The target was a Rap1a immunity protein domain-containing protein from a Gammaproteobacteria bacterium. Its binding site was mostly helical, with adjoining loops, and mixed charged side chains with hydrophobic ones.

Target sequence: MRRKGLLKWTLAALLISSAHSAKALNATRCVFLAKAYEFHLQDPATLSQSQAFDAAFFLGYVAGFVGAERSFTLPRESTLADWADIVGRFAKTHPELHDRSRAECVFKALTEAFQQA

Starting binder, a 125-residue nanobody: QVQLVESGGGLVQAGGSLRLSCAASGRTQSLLTMGWFRQAPGKEREFVAAIRLVRGSTYYADSVKGRFTISRDNAKNTVYLQMNSLKPEDTAVYYCAASVFSNPRSMERKYYKYWGQGTQVTVSS

All structures and outcomes here were computed, and none was measured in the lab. Residues are numbered sequentially along each chain, without an antibody scheme. Each variant was built from and compared with the best design so far, called the parent sequence.

## Variant 1: R55L

With R55L in CDR2, the nanobody's predicted grip on the target loosened sharply. Arg55 had hydrogen-bonded to the target's His40, which a leucine side chain cannot do, and the variant had no reliable bound position.

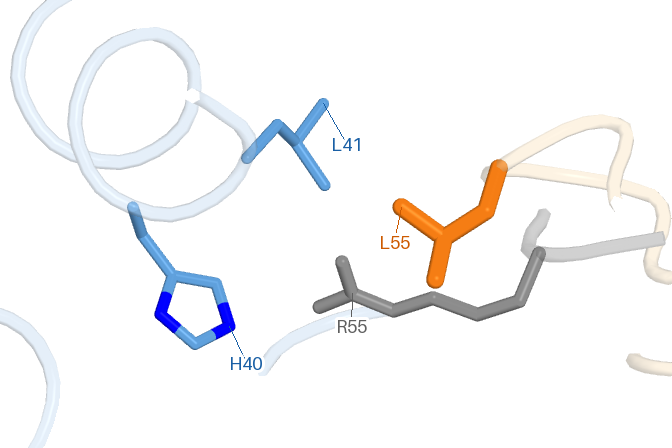
R55L beside the target's His40 and Leu41, with the old side chain in gray, the new one in orange and target residues in blue. Each close-up shows one of several predicted models, with close polar atoms joined by dashes; the text counts only contacts that most of the models share.

## Variant 2: N103S

N103S in CDR3 was predicted to bind about as well as the parent sequence. Asn103 had only grazed the target's Asp82, and serine found no lasting partner. The binder's Lys113 gained a hydrogen bond to the backbone of target Ala113, without evident benefit, and the replacement was not kept.

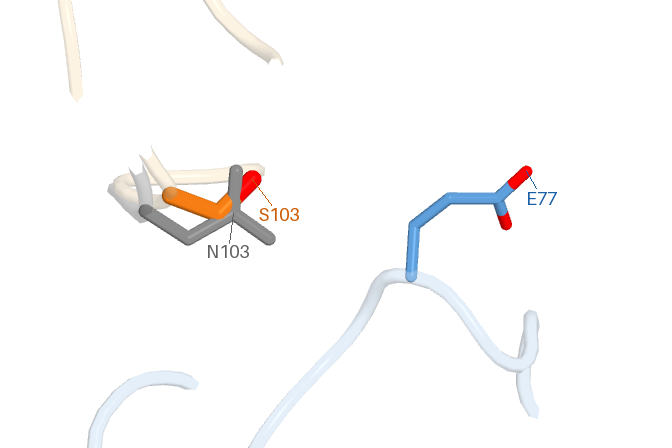
N103S shown with the target's Glu77.

## Variant 3: L31W and Y111R

Once L31W in CDR1 and Y111R in CDR3 were made, the modelled interaction was undermined. Leu31 had made a backbone hydrogen bond to target Arg89, while Tyr111 had rested against target Glu77. Arginine might seem a natural partner for glutamate, but the variant could not be placed with confidence, and either replacement could have been responsible.

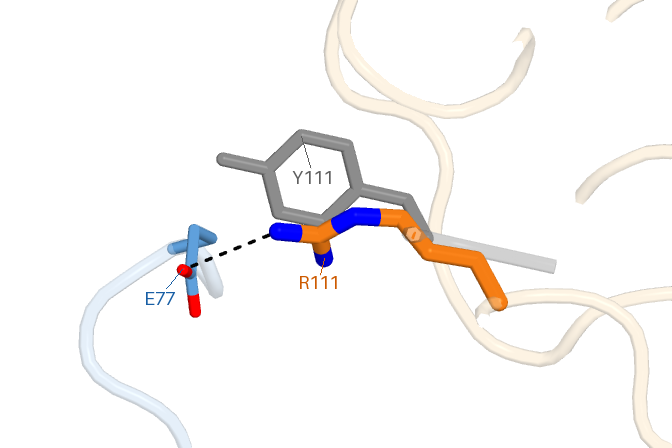
Y111R shown with the target's Glu77.

## Variant 4: R105L and Y111D

Pairing R105L with Y111D, both in CDR3, greatly loosened the computed grip. Arg105 had no consistent target contact, whereas Tyr111 had lain against target Glu77. Aspartate there may have repelled the glutamate, though no dependable complex emerged and the two effects could not be separated.

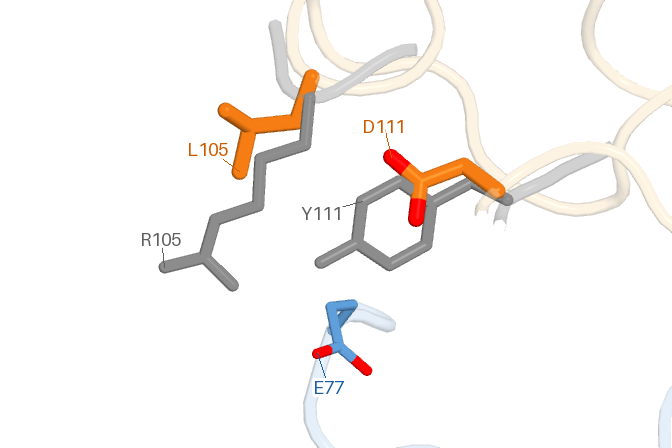
Y111D and R105L, with the target's Glu77.

## Variant 5: R55H

R55H gave a far weaker predicted binder than the parent sequence, with no settled placement. Histidine can form hydrogen bonds, as Arg55 had with target His40, but it is shorter and usually neutral. This suggested that reach or positive charge mattered.

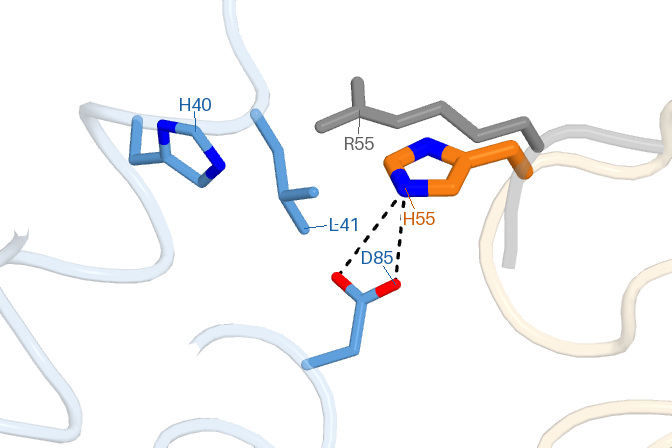
R55H with the target's His40, Leu41 and Asp85.

## Variant 6: R55F

With R55F in place, the predicted interaction was severely undermined and its geometry became uncertain. Phenylalanine offered bulk but no substitute for the hydrogen bond to target His40. Like leucine and histidine, it lacked arginine's long, charged side chain, the likeliest common explanation.

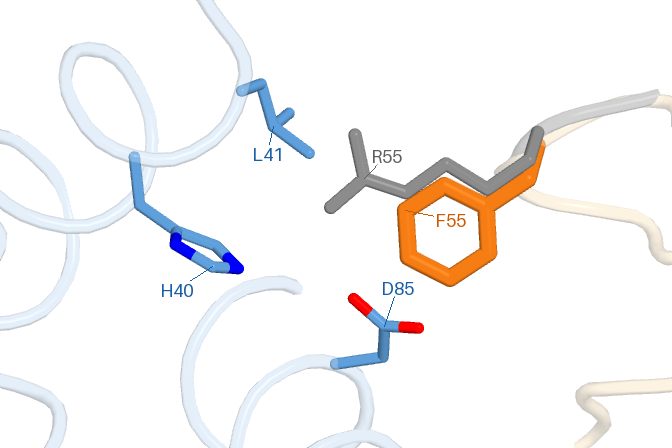
R55F laid onto the parent sequence's pose, with the target's His40, Leu41 and Asp85.

## Variant 7: L31W and F101H

Combining L31W with F101H in CDR3 left the modelled grip much looser. Previously, Leu31 had a backbone hydrogen bond to target Arg89, and Phe101 leaned on the target loop at Pro75, Glu77 and Ser78. Tryptophan added bulk and histidine added polarity, but without a trustworthy complex neither could be singled out.

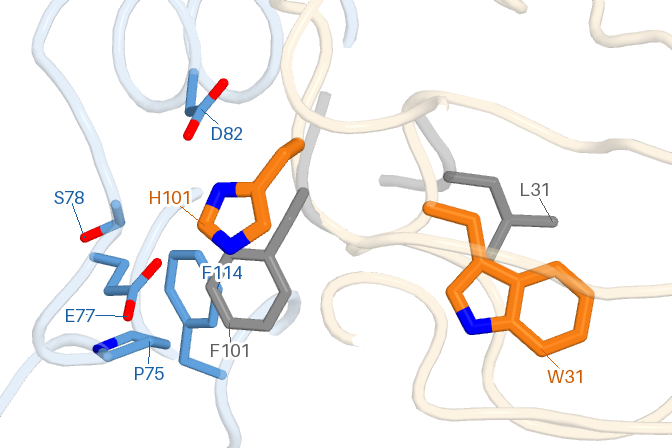
F101H and L31W, with the target's Pro75, Glu77, Ser78, Asp82 and Phe114.

## Variant 8: K113I

The CDR3 variant K113I was predicted to be a much weaker binder. The binder's Lys113 had only brushed the target's Ala113 and Gln116, yet isoleucine left no convincing bound arrangement. Such faint contacts did not explain so large a loss.

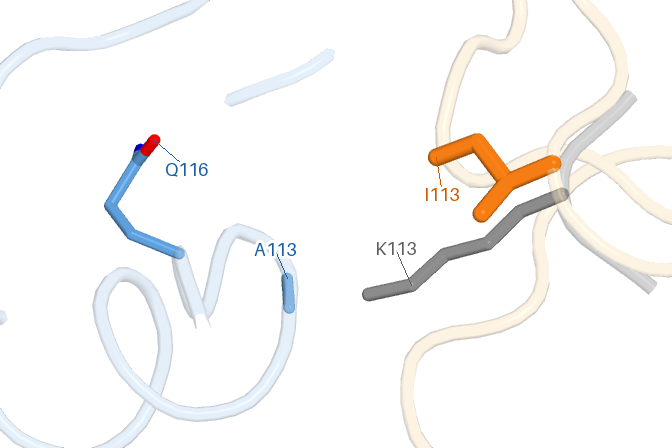
The binder's K113I with the target's Ala113 and Gln116.

## Variant 9: F101L and N103S

Once F101L and N103S were made, the computed interaction was strengthened. Leu101 kept the packing against target Glu77 and Ser78 but gave up Pro75, while position 103 traded a glancing contact with target Asp82 for one with Glu77. The hydrogen bond from binder Lys113 to the backbone of target Ala113 appeared again.

N103S alone had produced that bond without an improvement, so the gain probably depended on F101L. A smaller nonpolar side chain may have fitted the target loop better. Both replacements entered the parent sequence.

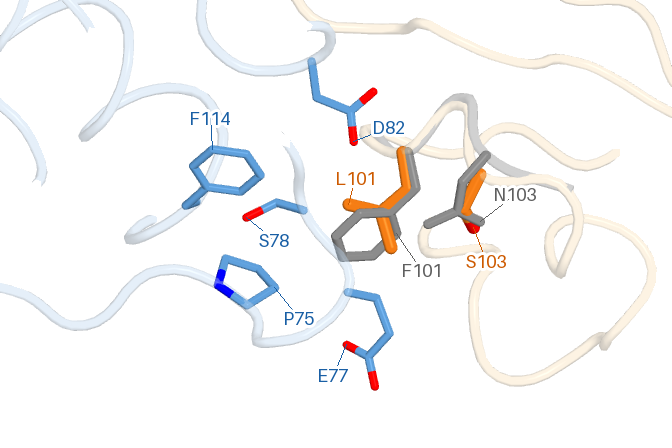
F101L and N103S, with the target's Pro75, Glu77, Ser78, Asp82 and Phe114.

## Variant 10: L31Y and V54K

L31Y together with V54K in CDR2 markedly loosened the predicted grip. Val54 had sat against target Asp85, and Leu31 had supplied its backbone hydrogen bond to target Arg89. Lysine could in principle pair with the aspartate, but no credible complex formed. Either larger side chain may have crowded the interface.

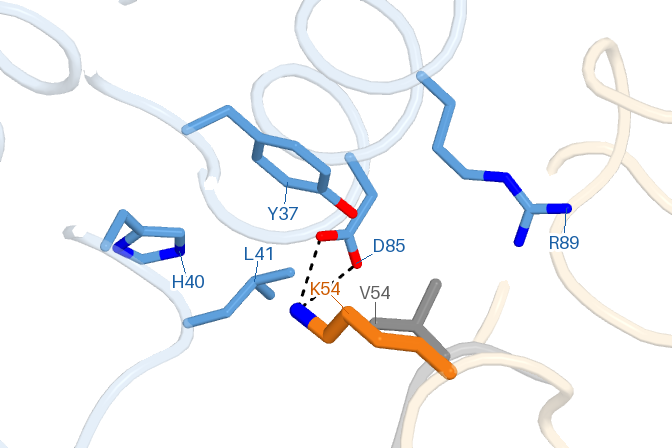
V54K with the target's Tyr37, His40, Leu41, Asp85 and Arg89.

## Variant 11: V100P and R109E

V100P with R109E, both in CDR3, made a stronger predicted binder than the parent sequence. Val100 had packed against target Phe114, and Pro100 touched both that ring and target Ala113. The binder's Leu101 now reached Phe114 too, while position 109 had no stable target contact before or after.

Proline may have steadied the loop against this hydrophobic patch, though the charge reversal could have helped indirectly. Both replacements were carried forward.

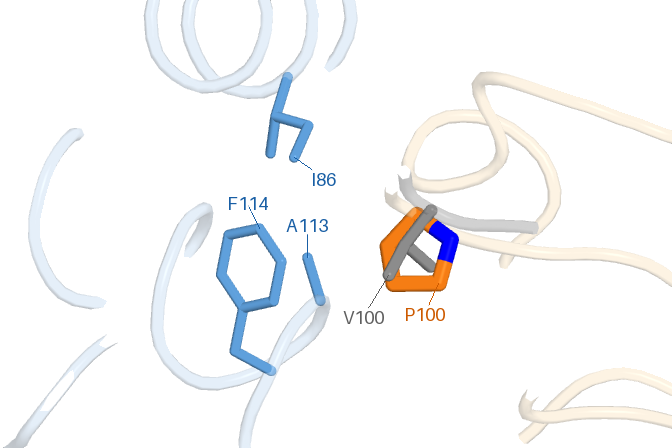
V100P with the target's Ile86, Ala113 and Phe114.

## Variant 12: L32Y

After L32Y in CDR1, the modelled interaction was badly undermined. Leu32 had nestled against the target helix at Asp82, Asp85 and Ile86. The variant had no reliable placement, perhaps because tyrosine's ring was a poor match for a space that suited leucine.

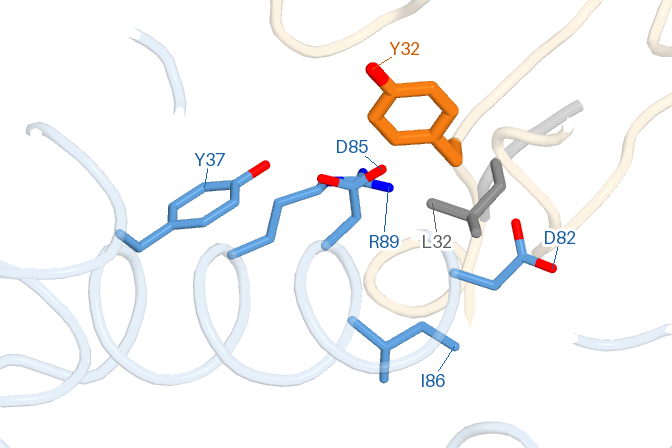
L32Y with the target's Tyr37, Asp82, Asp85, Ile86 and Arg89.

## Variant 13: S30A and L32G

With S30A and L32G in CDR1, the computed grip slackened drastically and the binding geometry was unresolved. Ser30 had rested on target Ala113, and glycine removed the side chain that had met target Asp82, Asp85 and Ile86. Alongside L32Y, this suggested a size preference at position 32, although S30A may have contributed.

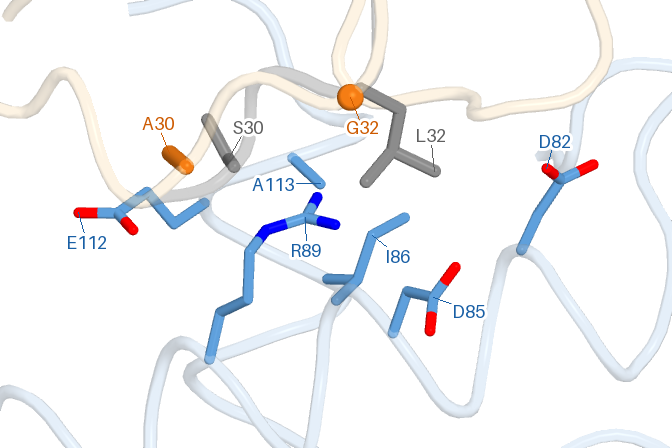
L32G and S30A, with the target's Asp82, Asp85, Ile86 and Ala113.

## Variant 14: R27W and Y111D

R27W in CDR1 plus Y111D yielded a weaker predicted binder. Trp27 kept Arg27's packing against target Glu112 and added Phe90 and His94, but lost the salt bridge to Glu112. The binder's Gln29 also lost its hydrogen bond to that glutamate. Meanwhile, Asp111 put a negative charge near target Glu77, where tyrosine had packed. Together these costs may have outweighed the new packing.

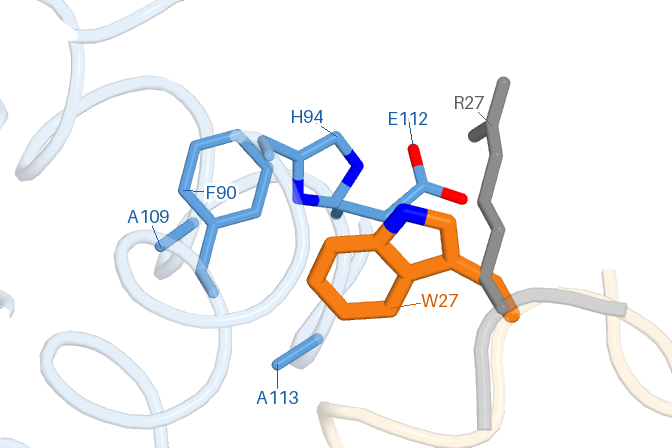
R27W with the target's Phe90, His94, Ala109, Glu112 and Ala113.

## Variant 15: Q29W

Once Q29W was made in CDR1, the predicted interaction was greatly strengthened. Gln29 had lain against target Arg89, Phe90 and His94 and hydrogen-bonded to Glu112. Tryptophan gave up that bond but extended the packing to target Ile86, Ala109 and Glu112. Both Trp29 and its neighbour Thr28 gained backbone hydrogen bonds to target Arg89.

The broad indole ring probably covered this partly hydrophobic helical surface more fully. The replacement was kept.

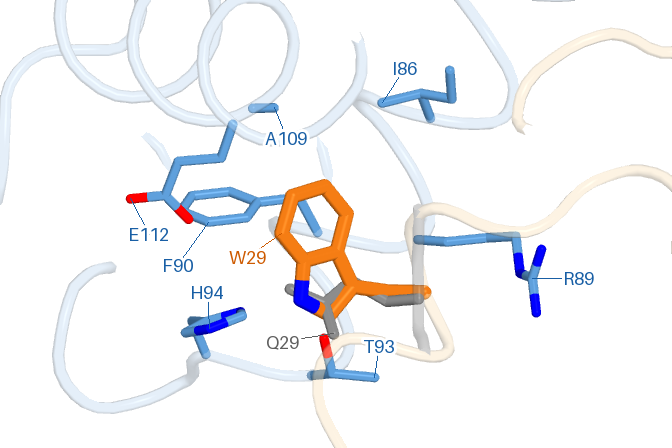
Q29W with the target's Ile86, Arg89, Phe90, His94, Ala109 and Glu112.

## The final design

The best design carried Q29W, V100P, F101L, N103S and R109E, and was predicted to bind far better than the starting nanobody.

Final sequence: QVQLVESGGGLVQAGGSLRLSCAASGRTWSLLTMGWFRQAPGKEREFVAAIRLVRGSTYYADSVKGRFTISRDNAKNTVYLQMNSLKPEDTAVYYCAASPLSSPRSMEEKYYKYWGQGTQVTVSS

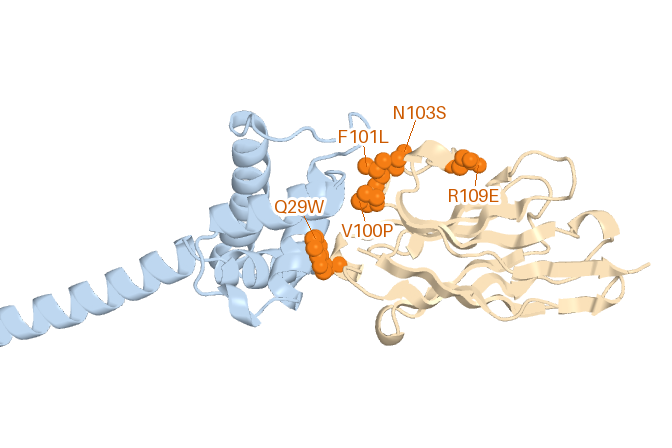
The final complex, with the target in pale blue, the binder in pale orange and side chains that differ from the start as orange spheres.

In CDR1, the predictions favored a large aromatic at position 29, facing the target's helices around Phe90, and leucine at 32 against target Ile86. Backbone hydrogen bonds to target Arg89 and a salt bridge from Arg27 to target Glu112 accompanied that packing. In CDR2 they favored arginine at 55, which ended in a salt bridge with target Asp85 in place of its initial bond to His40.

In CDR3, the favored design set compact nonpolar residues at 100 and 101 against target Phe114. It retained Ser102, Tyr111 and Lys113, which hydrogen-bonded to the target's Asp82, Glu77 and Ala113 backbone, respectively.

The predictions argued against uncharged replacements at binder position 55, isoleucine at 113 and tyrosine at 32. Aromatics at 31, glycine at 32 and either charge at 111 also looked worth avoiding, though these were only tried alongside other replacements.